A tryptophan on a β-strand was the most distinctive residue of this site on an integrase from Burkholderiales. Beside it lay a loop with two glycines and a helical surface of acidic and small nonpolar side chains.

The target sequence: MKPVPLAPDTKRDALRDGLLATVDLLKRRRAAEIAEKTIDEYVALHWLEWHGGSLRLTTTGENMCRHLTSQLDRITPRPAY

The starting antibody Fv, with its heavy and light chains: VH: QVQLQESGPGLVKPSETLSLTCTVSGFSESNYKDHWVRQAPGKGLEWLGVIDEGGSAGYNTPFTSRLTISVDTSKNQFSLKLSSVTAADTAVYYCAREHANSVDHWGQGTLVTVSS VL: EIVLTQSPDFQSVTPKEKVTITCRASQSSSGQFHWYQQKPDQSPKLLIKHISRLLSGIPSRFSGSGSGTDFTLTINSLEAEDAATYYCQQLDDSSSTFGQGTKLEIK

Modelled complex:
């Protein structure tokens, strides 16, 4: 096989970058729009968990979301006008 | 498409140690756990134990004194040793991989017969 | 120590009938709950994960439900290829157990 497989760190980076959008879909009751493989990867990372047949954030996932939100606040210009 | 394959002796004498290896091939996700499950002829599935990538294991209570599960990540292998076997340990032994909190990939199973 | 008790142990079923298999846990747990199908001389096959999530490729006539200690696998219109043994599983971070199995046979 000629193509080089993606490194595990690259997949994890993509999942991290997509986490806030995924959580937003969960909060809006739009879980059906999330790919099953993506759900499985977040569960394997212990960022999401299944509880009684429903998905929810873990403490680790909440901490990751907090970190990602703080990074967005640093890039978003403060209104000066 | 993870594939798991059990290997080891199909015949073990009573009082000896049953030793099996599971070799994992194909592309695999990270953050997995590996299980051993057995099935006596004509009987149901019996969970034996689990091990994570770091070597931390959990065992079914009746087996805690006889069972050791180990992992060699450099070889993509994990192993089972069951000491002091009797005829009651005759079974098909499966290795299986858990990802995202479900056991979704299974080996074909290997029959181990305990007989003198 | 969680014991899973399935009912019935065995059932002979006419095609197109509805089949219900139950699994009762001896105590409630925060772990995961799954169903497997096993045909003769084959490895178990994960059928339903996390109580009610059908795996890709599993026919929609299969469904799972339950909560607490009581869980159900339903086959809404049985097909001949569904003749198999079905197992429920409870799965925690470091432990697991299976039900004793339910064998379905076609009349």

Residues are numbered sequentially along each chain, not by an antibody scheme. All structures and binding outcomes here were computed, and none was measured. Each trial made one substitution in the template, meaning the best design up to that point, and only a predicted improvement replaced it.

## Trial 1: heavy Glu29 to Ala

Heavy Glu29, in CDR-H1, formed a salt bridge with target Lys11 while lying near the like-charged target Glu41. With Ala in its place, predicted binding fell sharply. The variant could not be placed reliably on the target, but the loss of the carboxylate that paired with Lys11 was a likely cause.

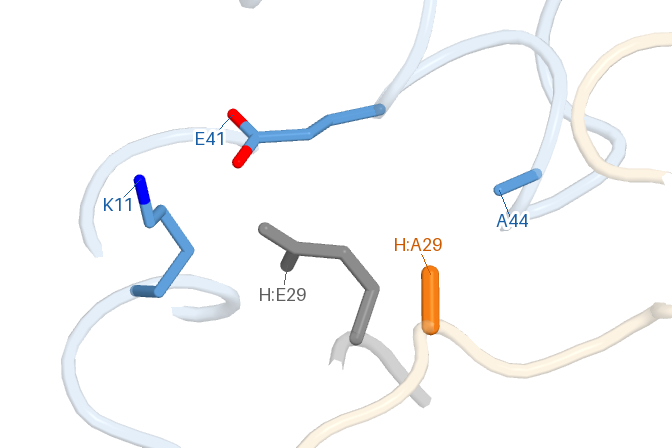
Heavy Glu29 to Ala, with the old side chain in gray, the new one in orange, and target Lys11, Glu41 and Ala44 in blue. These views use one predicted model apiece and draw its polar contacts as dashes; only those that persist from model to model count as bonds in the text.

## Trial 2: heavy Asn31 to Val

Heavy Asn31, also in CDR-H1, rested against target Ala44. The computed affinity of the Val variant came out about even with the template's, and Asn stayed. Val only grazed Ala44, which suggested that close packing here was not essential.

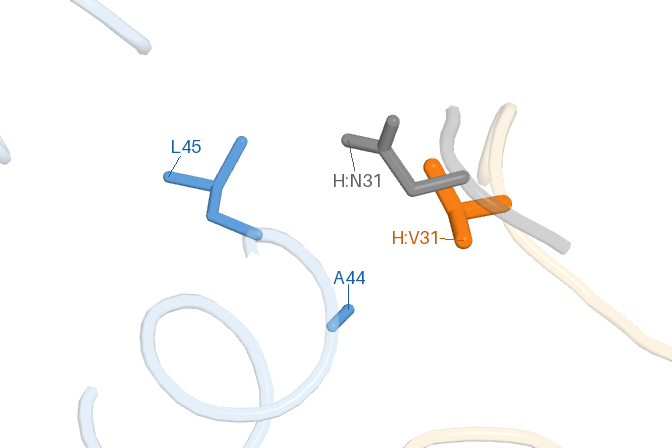
Heavy Asn31 to Val, with target Ala44 and Leu45.

## Trial 3: heavy Glu29 to Asp

Heavy Glu29, the partner of target Lys11, was shortened by one methylene to Asp. All told, the variant was predicted to bind much like the template, which kept Glu. Asp preserved the salt bridge and no longer sat close to target Glu41. Charge appeared to matter more than length.

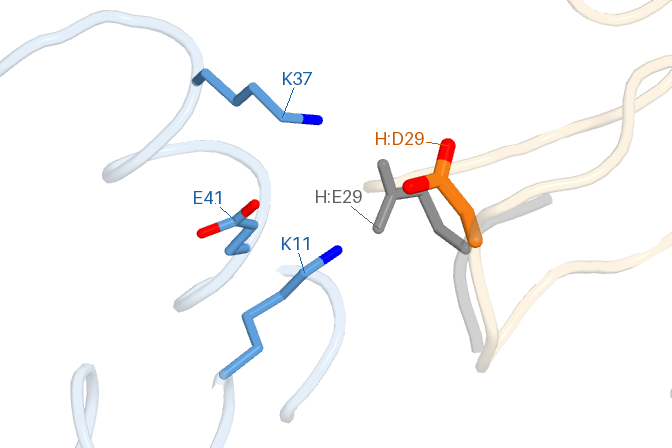
Heavy Glu29 to Asp, with target Lys11, Lys37 and Glu41.

## Trial 4: heavy Asn31 to Asp

Changing heavy Asn31 to Asp put a negative charge on the side chain that touched target Ala44. Binding was expected to be far weaker than the template's. No dependable model of the complex emerged. Since neutral Val had been tolerated, the probable trouble was the cost of stripping water from a carboxylate beside a nonpolar residue.

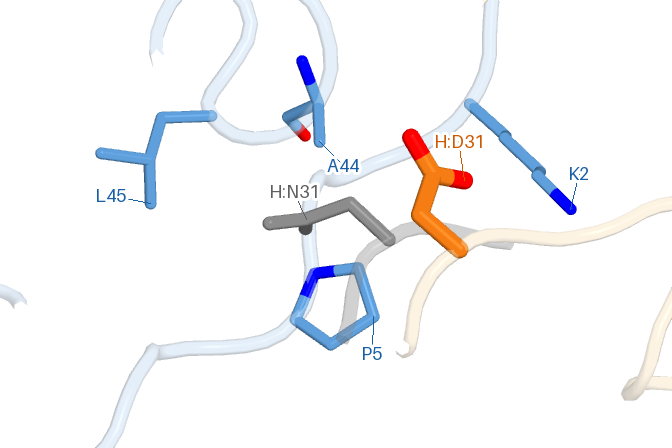
Heavy Asn31 to Asp, with target Lys2, Pro5, Ala44 and Leu45.

## Trial 5: light Arg53 to Trp

Light Arg53, in CDR-L2, made a salt bridge with target Glu36 and lay against target Trp50. The Trp variant was a stronger predicted binder and became the template. The new indole gave up the salt bridge but packed against target Ala31, Ile39 and Trp50. Covering this nonpolar patch was probably worth more than the ion pair.

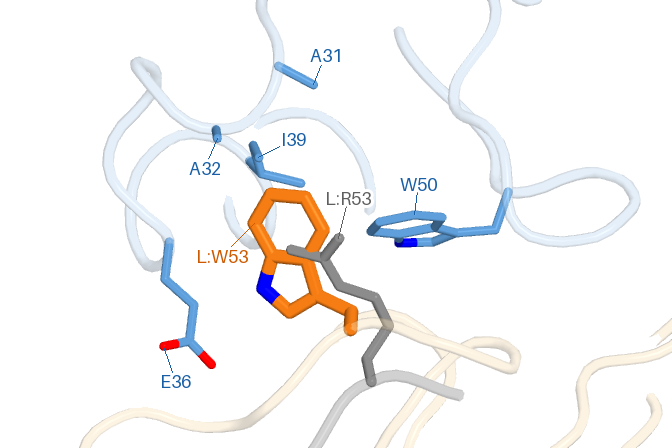
Light Arg53 to Trp, with target Ala31, Glu36, Ile39 and Trp50.

## Trial 6: heavy Ala100 to Arg

Heavy Ala100, in CDR-H3, sat against target Asp40 and Val43. Following its substitution with Arg, the modelled complex was far less stable, so Ala remained. The variant's position on the target was uncertain. Arg could in principle pair with the nearby acids, but there was probably too little room for it.

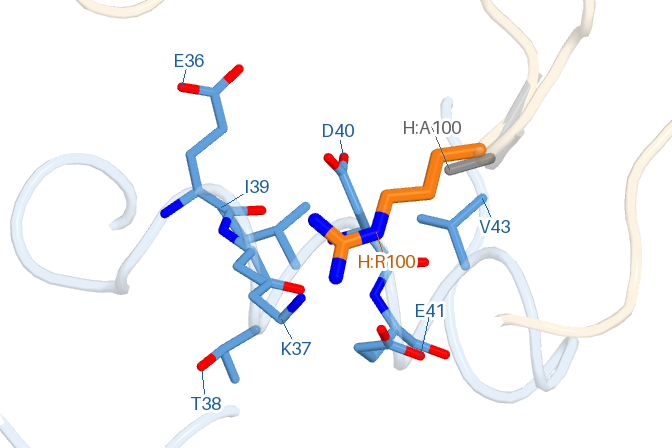
Heavy Ala100 to Arg, laid onto the template's pose, with target residues including Glu36, Asp40, Glu41 and Val43.

## Trial 7: light Ile51 to Asn

Light Ile51, in CDR-L2, leaned on target Gly52 and Gly53. With Asn there, predicted binding went down, and Ile was kept. The new contacts could not be read with confidence. Glycines leave their backbone open to close packing, and a nonpolar side chain may have covered it better than an amide that prefers water.

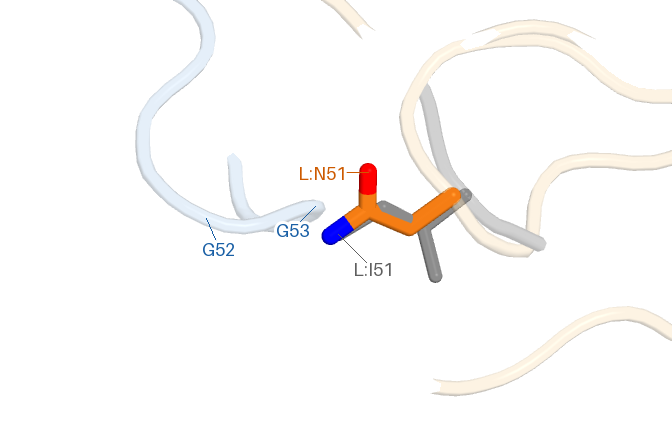
Light Ile51 to Asn, with target Gly52 and Gly53.

## Trial 8: heavy Asp104 to Gln

Heavy Asp104, in CDR-H3, had no consistent contact with the target. The computed affinity of the Gln variant came out ahead, and the substitution was carried forward. Gln formed a hydrogen bond with target Asp40. It also removed a negative charge near an acidic helix, and either effect could have helped.

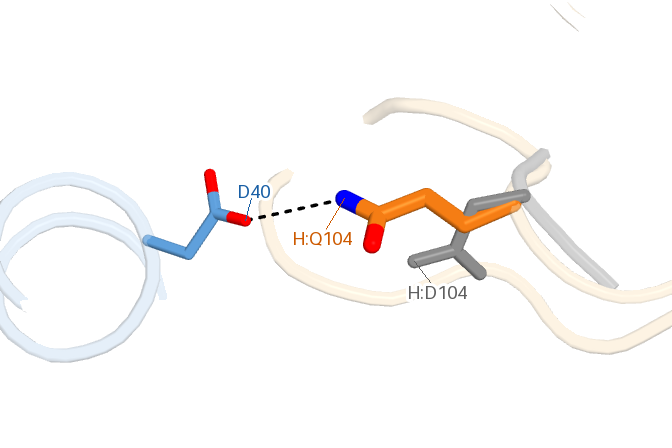
Heavy Asp104 to Gln, with target Asp40.

## Trial 9: heavy Gln104 to Arg

Heavy Gln104, hydrogen-bonded to target Asp40, was next changed to Arg. On balance, the variant was predicted to bind about as well, so Gln stayed. Arg made a salt bridge with target Glu36, and heavy Glu29 gained one with target Lys37. These may have merely offset the lost hydrogen bond, or the main benefit at position 104 may have been removing the acid.

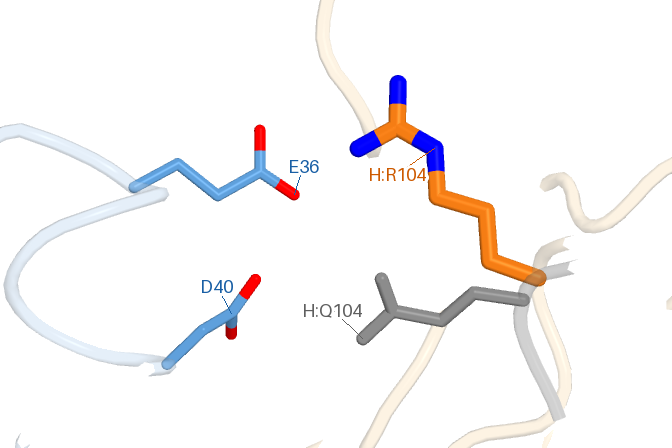
Heavy Gln104 to Arg, with target Glu36 and Asp40.

## Trial 10: heavy Glu29 to Tyr

Heavy Glu29, paired with target Lys11 and close to target Glu41, was replaced by Tyr. Expected binding was weaker than the template's, and the variant was set aside. Tyr packed against Glu41 but lost the salt bridge. That packing may have been partial compensation, which would fit the larger loss with Ala.

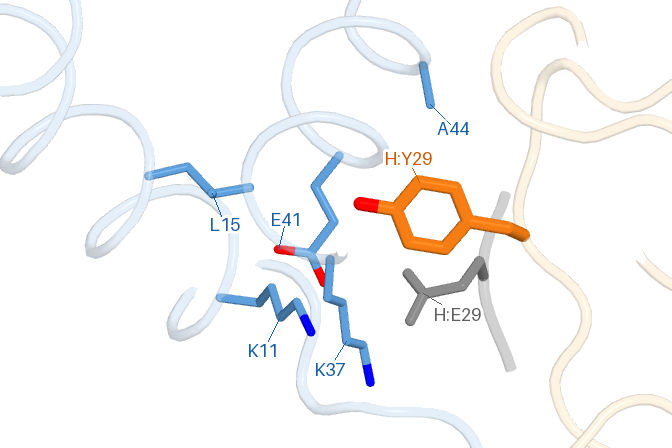
Heavy Glu29 to Tyr, with target residues including Lys11, Lys37 and Glu41.

## Trial 11: light Gln32 to Asp

Light Gln32, in CDR-L1, made a hydrogen bond to the backbone of target Trp50. Set against the template, the Asp variant was a weaker predicted binder. Asp only brushed Trp50, and the bond was gone. It was probably too short, and unlike an amide, a carboxylate cannot donate a hydrogen bond.

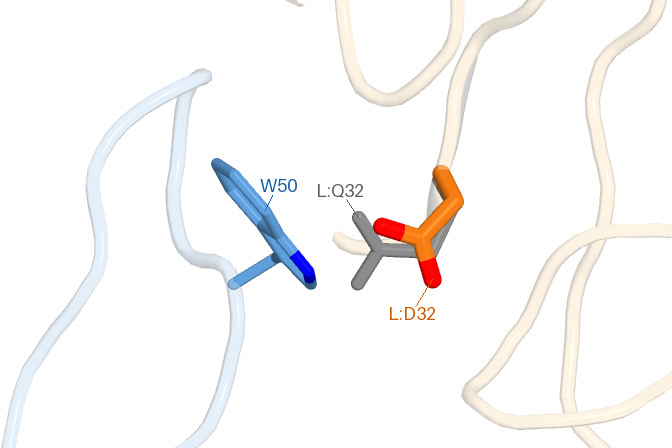
Light Gln32 to Asp, with target Trp50.

## Trial 12: light Gln32 to Leu

Light Gln32, still bonded to the backbone of target Trp50 in the template, was then changed to Leu. The resulting complex was computed to be much less stable, and Gln was retained. Leu also made little contact with Trp50. Having no polar group, it may have left the target backbone without a partner while hindering water from reaching it.

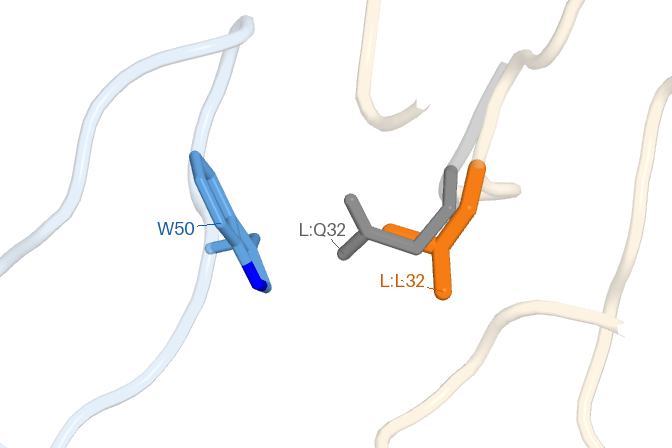
Light Gln32 to Leu, with target Trp50.

## Trial 13: light His50 to Phe

Light His50, in CDR-L2, both packed against target Trp50 and hydrogen-bonded to it. On substitution with Phe, predicted binding dropped steeply, so His stayed. The modelling gave no trustworthy arrangement to inspect. Phe keeps a flat ring but is larger and lacks nitrogens, so the lost hydrogen bond, crowding or both were plausible causes.

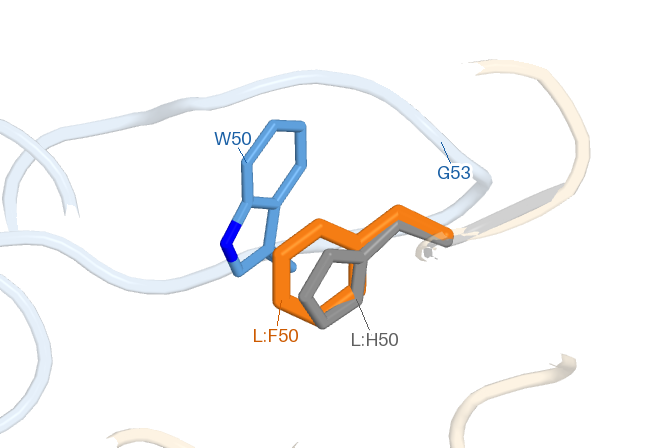
Light His50 to Phe, laid onto the template's pose, with target Trp50 and Gly53.

## Trial 14: light Leu55 to Arg

Light Leu55, in CDR-L2, made only glancing contact with target Glu36. The Arg variant came out ahead in predicted affinity and became the template. Arg likewise hardly reached Glu36, while light Trp53 gained a hydrogen bond to the backbone of target Gly53 and lost its packing against target Ile39. The contacts of Arg itself did not explain the gain. Longer-range attraction to the acidic helix or the shift at light Trp53 may have contributed.

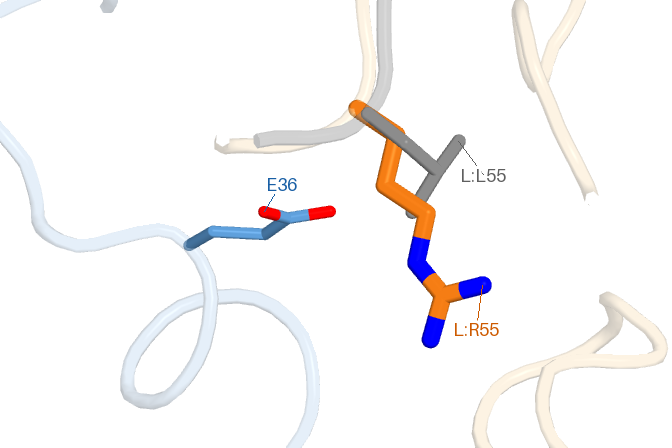
Light Leu55 to Arg, with target Glu36.

## Trial 15: heavy Glu29 to Asp

In this template, heavy Glu29 formed salt bridges with both target Lys11 and Lys37, still near target Glu41. Asp was tried again and, all told, was predicted to bind about equally well, leaving Glu in place. Asp stayed near Glu41 and kept only the Lys11 bridge, which suggested that Lys11 was the more important partner.

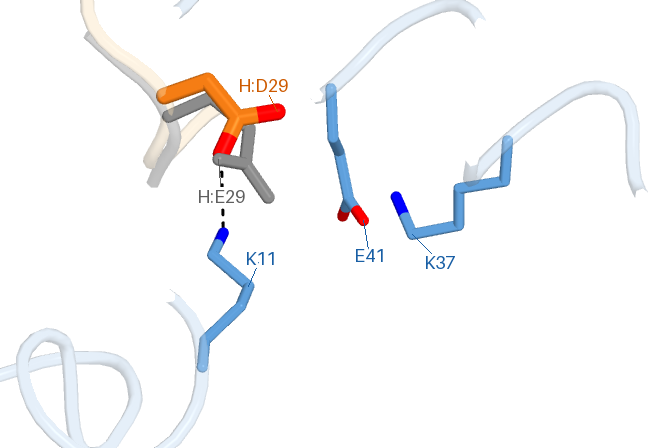
Heavy Glu29 to Asp, with target Lys11, Lys37 and Glu41.

## Trial 16: heavy His99 to Tyr

Heavy His99, in CDR-H3, rested on target Ala44. The Tyr variant was expected to bind more strongly than the template, and it was carried forward. Tyr packed against both target Asp40 and Ala44, so its larger ring probably covered this face of the helix more fully.

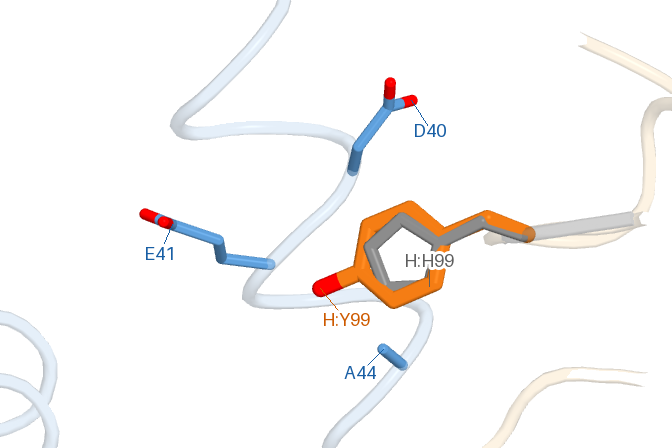
Heavy His99 to Tyr, with target Asp40, Glu41 and Ala44.

## Trial 17: heavy Ala100 to His

Heavy Ala100, tucked against target Asp40 and Val43, was changed to His. The variant was modelled as a much weaker binder than the template and was dropped. No reliable binding geometry was found. As with Arg, the simplest reading was that a bulky side chain did not fit.

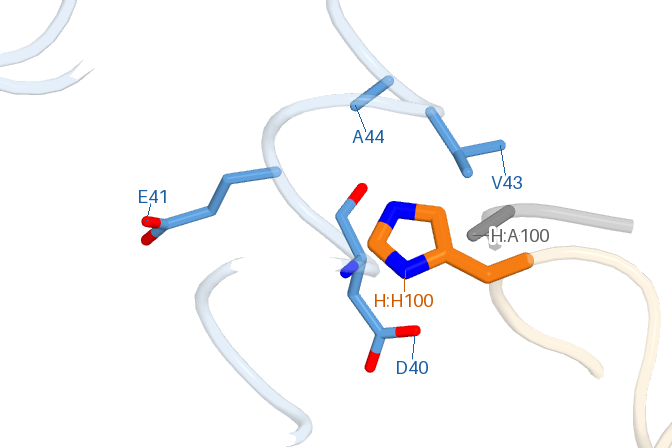
Heavy Ala100 to His, with target Asp40, Glu41, Val43 and Ala44.

## Trial 18: heavy Ala100 to Gly

Changing heavy Ala100 to Gly removed the methyl group that met target Asp40 and Val43. Afterward, the predicted complex was about equally stable, and the template kept Ala. Gly made only faint contact with target Asp40, Val43 and Trp50, while heavy Asn101 gained packing against Val43. Small size seemed to be the main requirement, with the neighbour perhaps making up for the missing methyl.

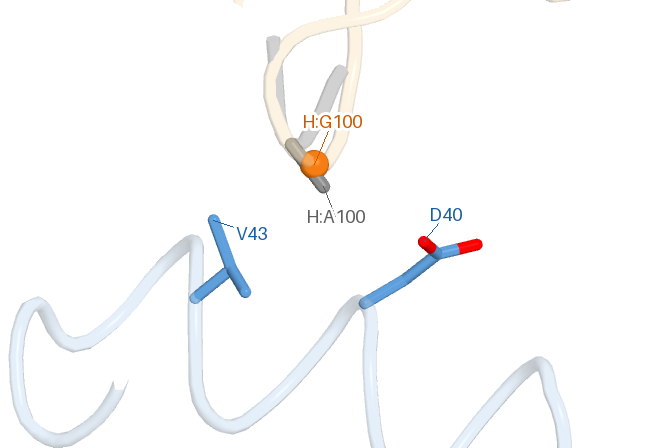
Heavy Ala100 to Gly, with target Asp40 and Val43.

## The best design and what the target favored

The overall best design came from trial 16 and combined light Arg53 to Trp, heavy Asp104 to Gln, light Leu55 to Arg and heavy His99 to Tyr. It was predicted to bind far better than the starting design, and its interface was modelled with confidence.

Its sequence: VH: QVQLQESGPGLVKPSETLSLTCTVSGFSESNYKDHWVRQAPGKGLEWLGVIDEGGSAGYNTPFTSRLTISVDTSKNQFSLKLSSVTAADTAVYYCAREYANSVQHWGQGTLVTVSS VL: EIVLTQSPDFQSVTPKEKVTITCRASQSSSGQFHWYQQKPDQSPKLLIKHISWLRSGIPSRFSGSGSGTDFTLTINSLEAEDAATYYCQQLDDSSSTFGQGTKLEIK

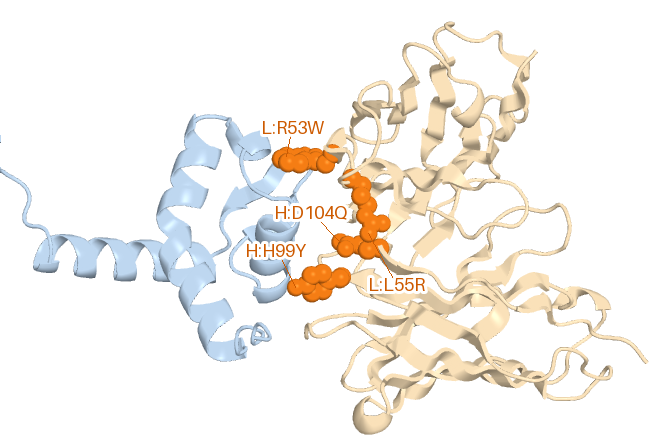
The whole final complex, with the target in pale blue, the binder in pale orange and the side chains that differ from the start as orange spheres.

Around target Trp50 and the glycine loop, the predictions favored nonpolar packing combined with specific hydrogen bonds. That meant a large aromatic at light 53, nonpolar Ile at light 51, a hydrogen-bonding His at light 50 and an amide at light 32 long enough to reach the target backbone.

Along the acidic helix, they favored Tyr at heavy 99, a residue as small as Ala or Gly at heavy 100, Gln or Arg at heavy 104, a neutral side chain at heavy 31 and Arg at light 55. Light Lys49, in the framework, formed salt bridges with target Glu36 and Asp40, and the backbone of light Ser56 hydrogen-bonded to Glu36, although neither position was varied. Of the positions tested, only heavy 29 called for an acid, with either Glu or Asp pairing with target Lys11.

The predictions argued against removing that acid, adding bulk at heavy 100, placing Asp at heavy 31, heavy 104 or light 32, putting polar Asn at light 51, and exchanging the hydrogen-bonding side chains at light 32 and light 50 for purely nonpolar ones.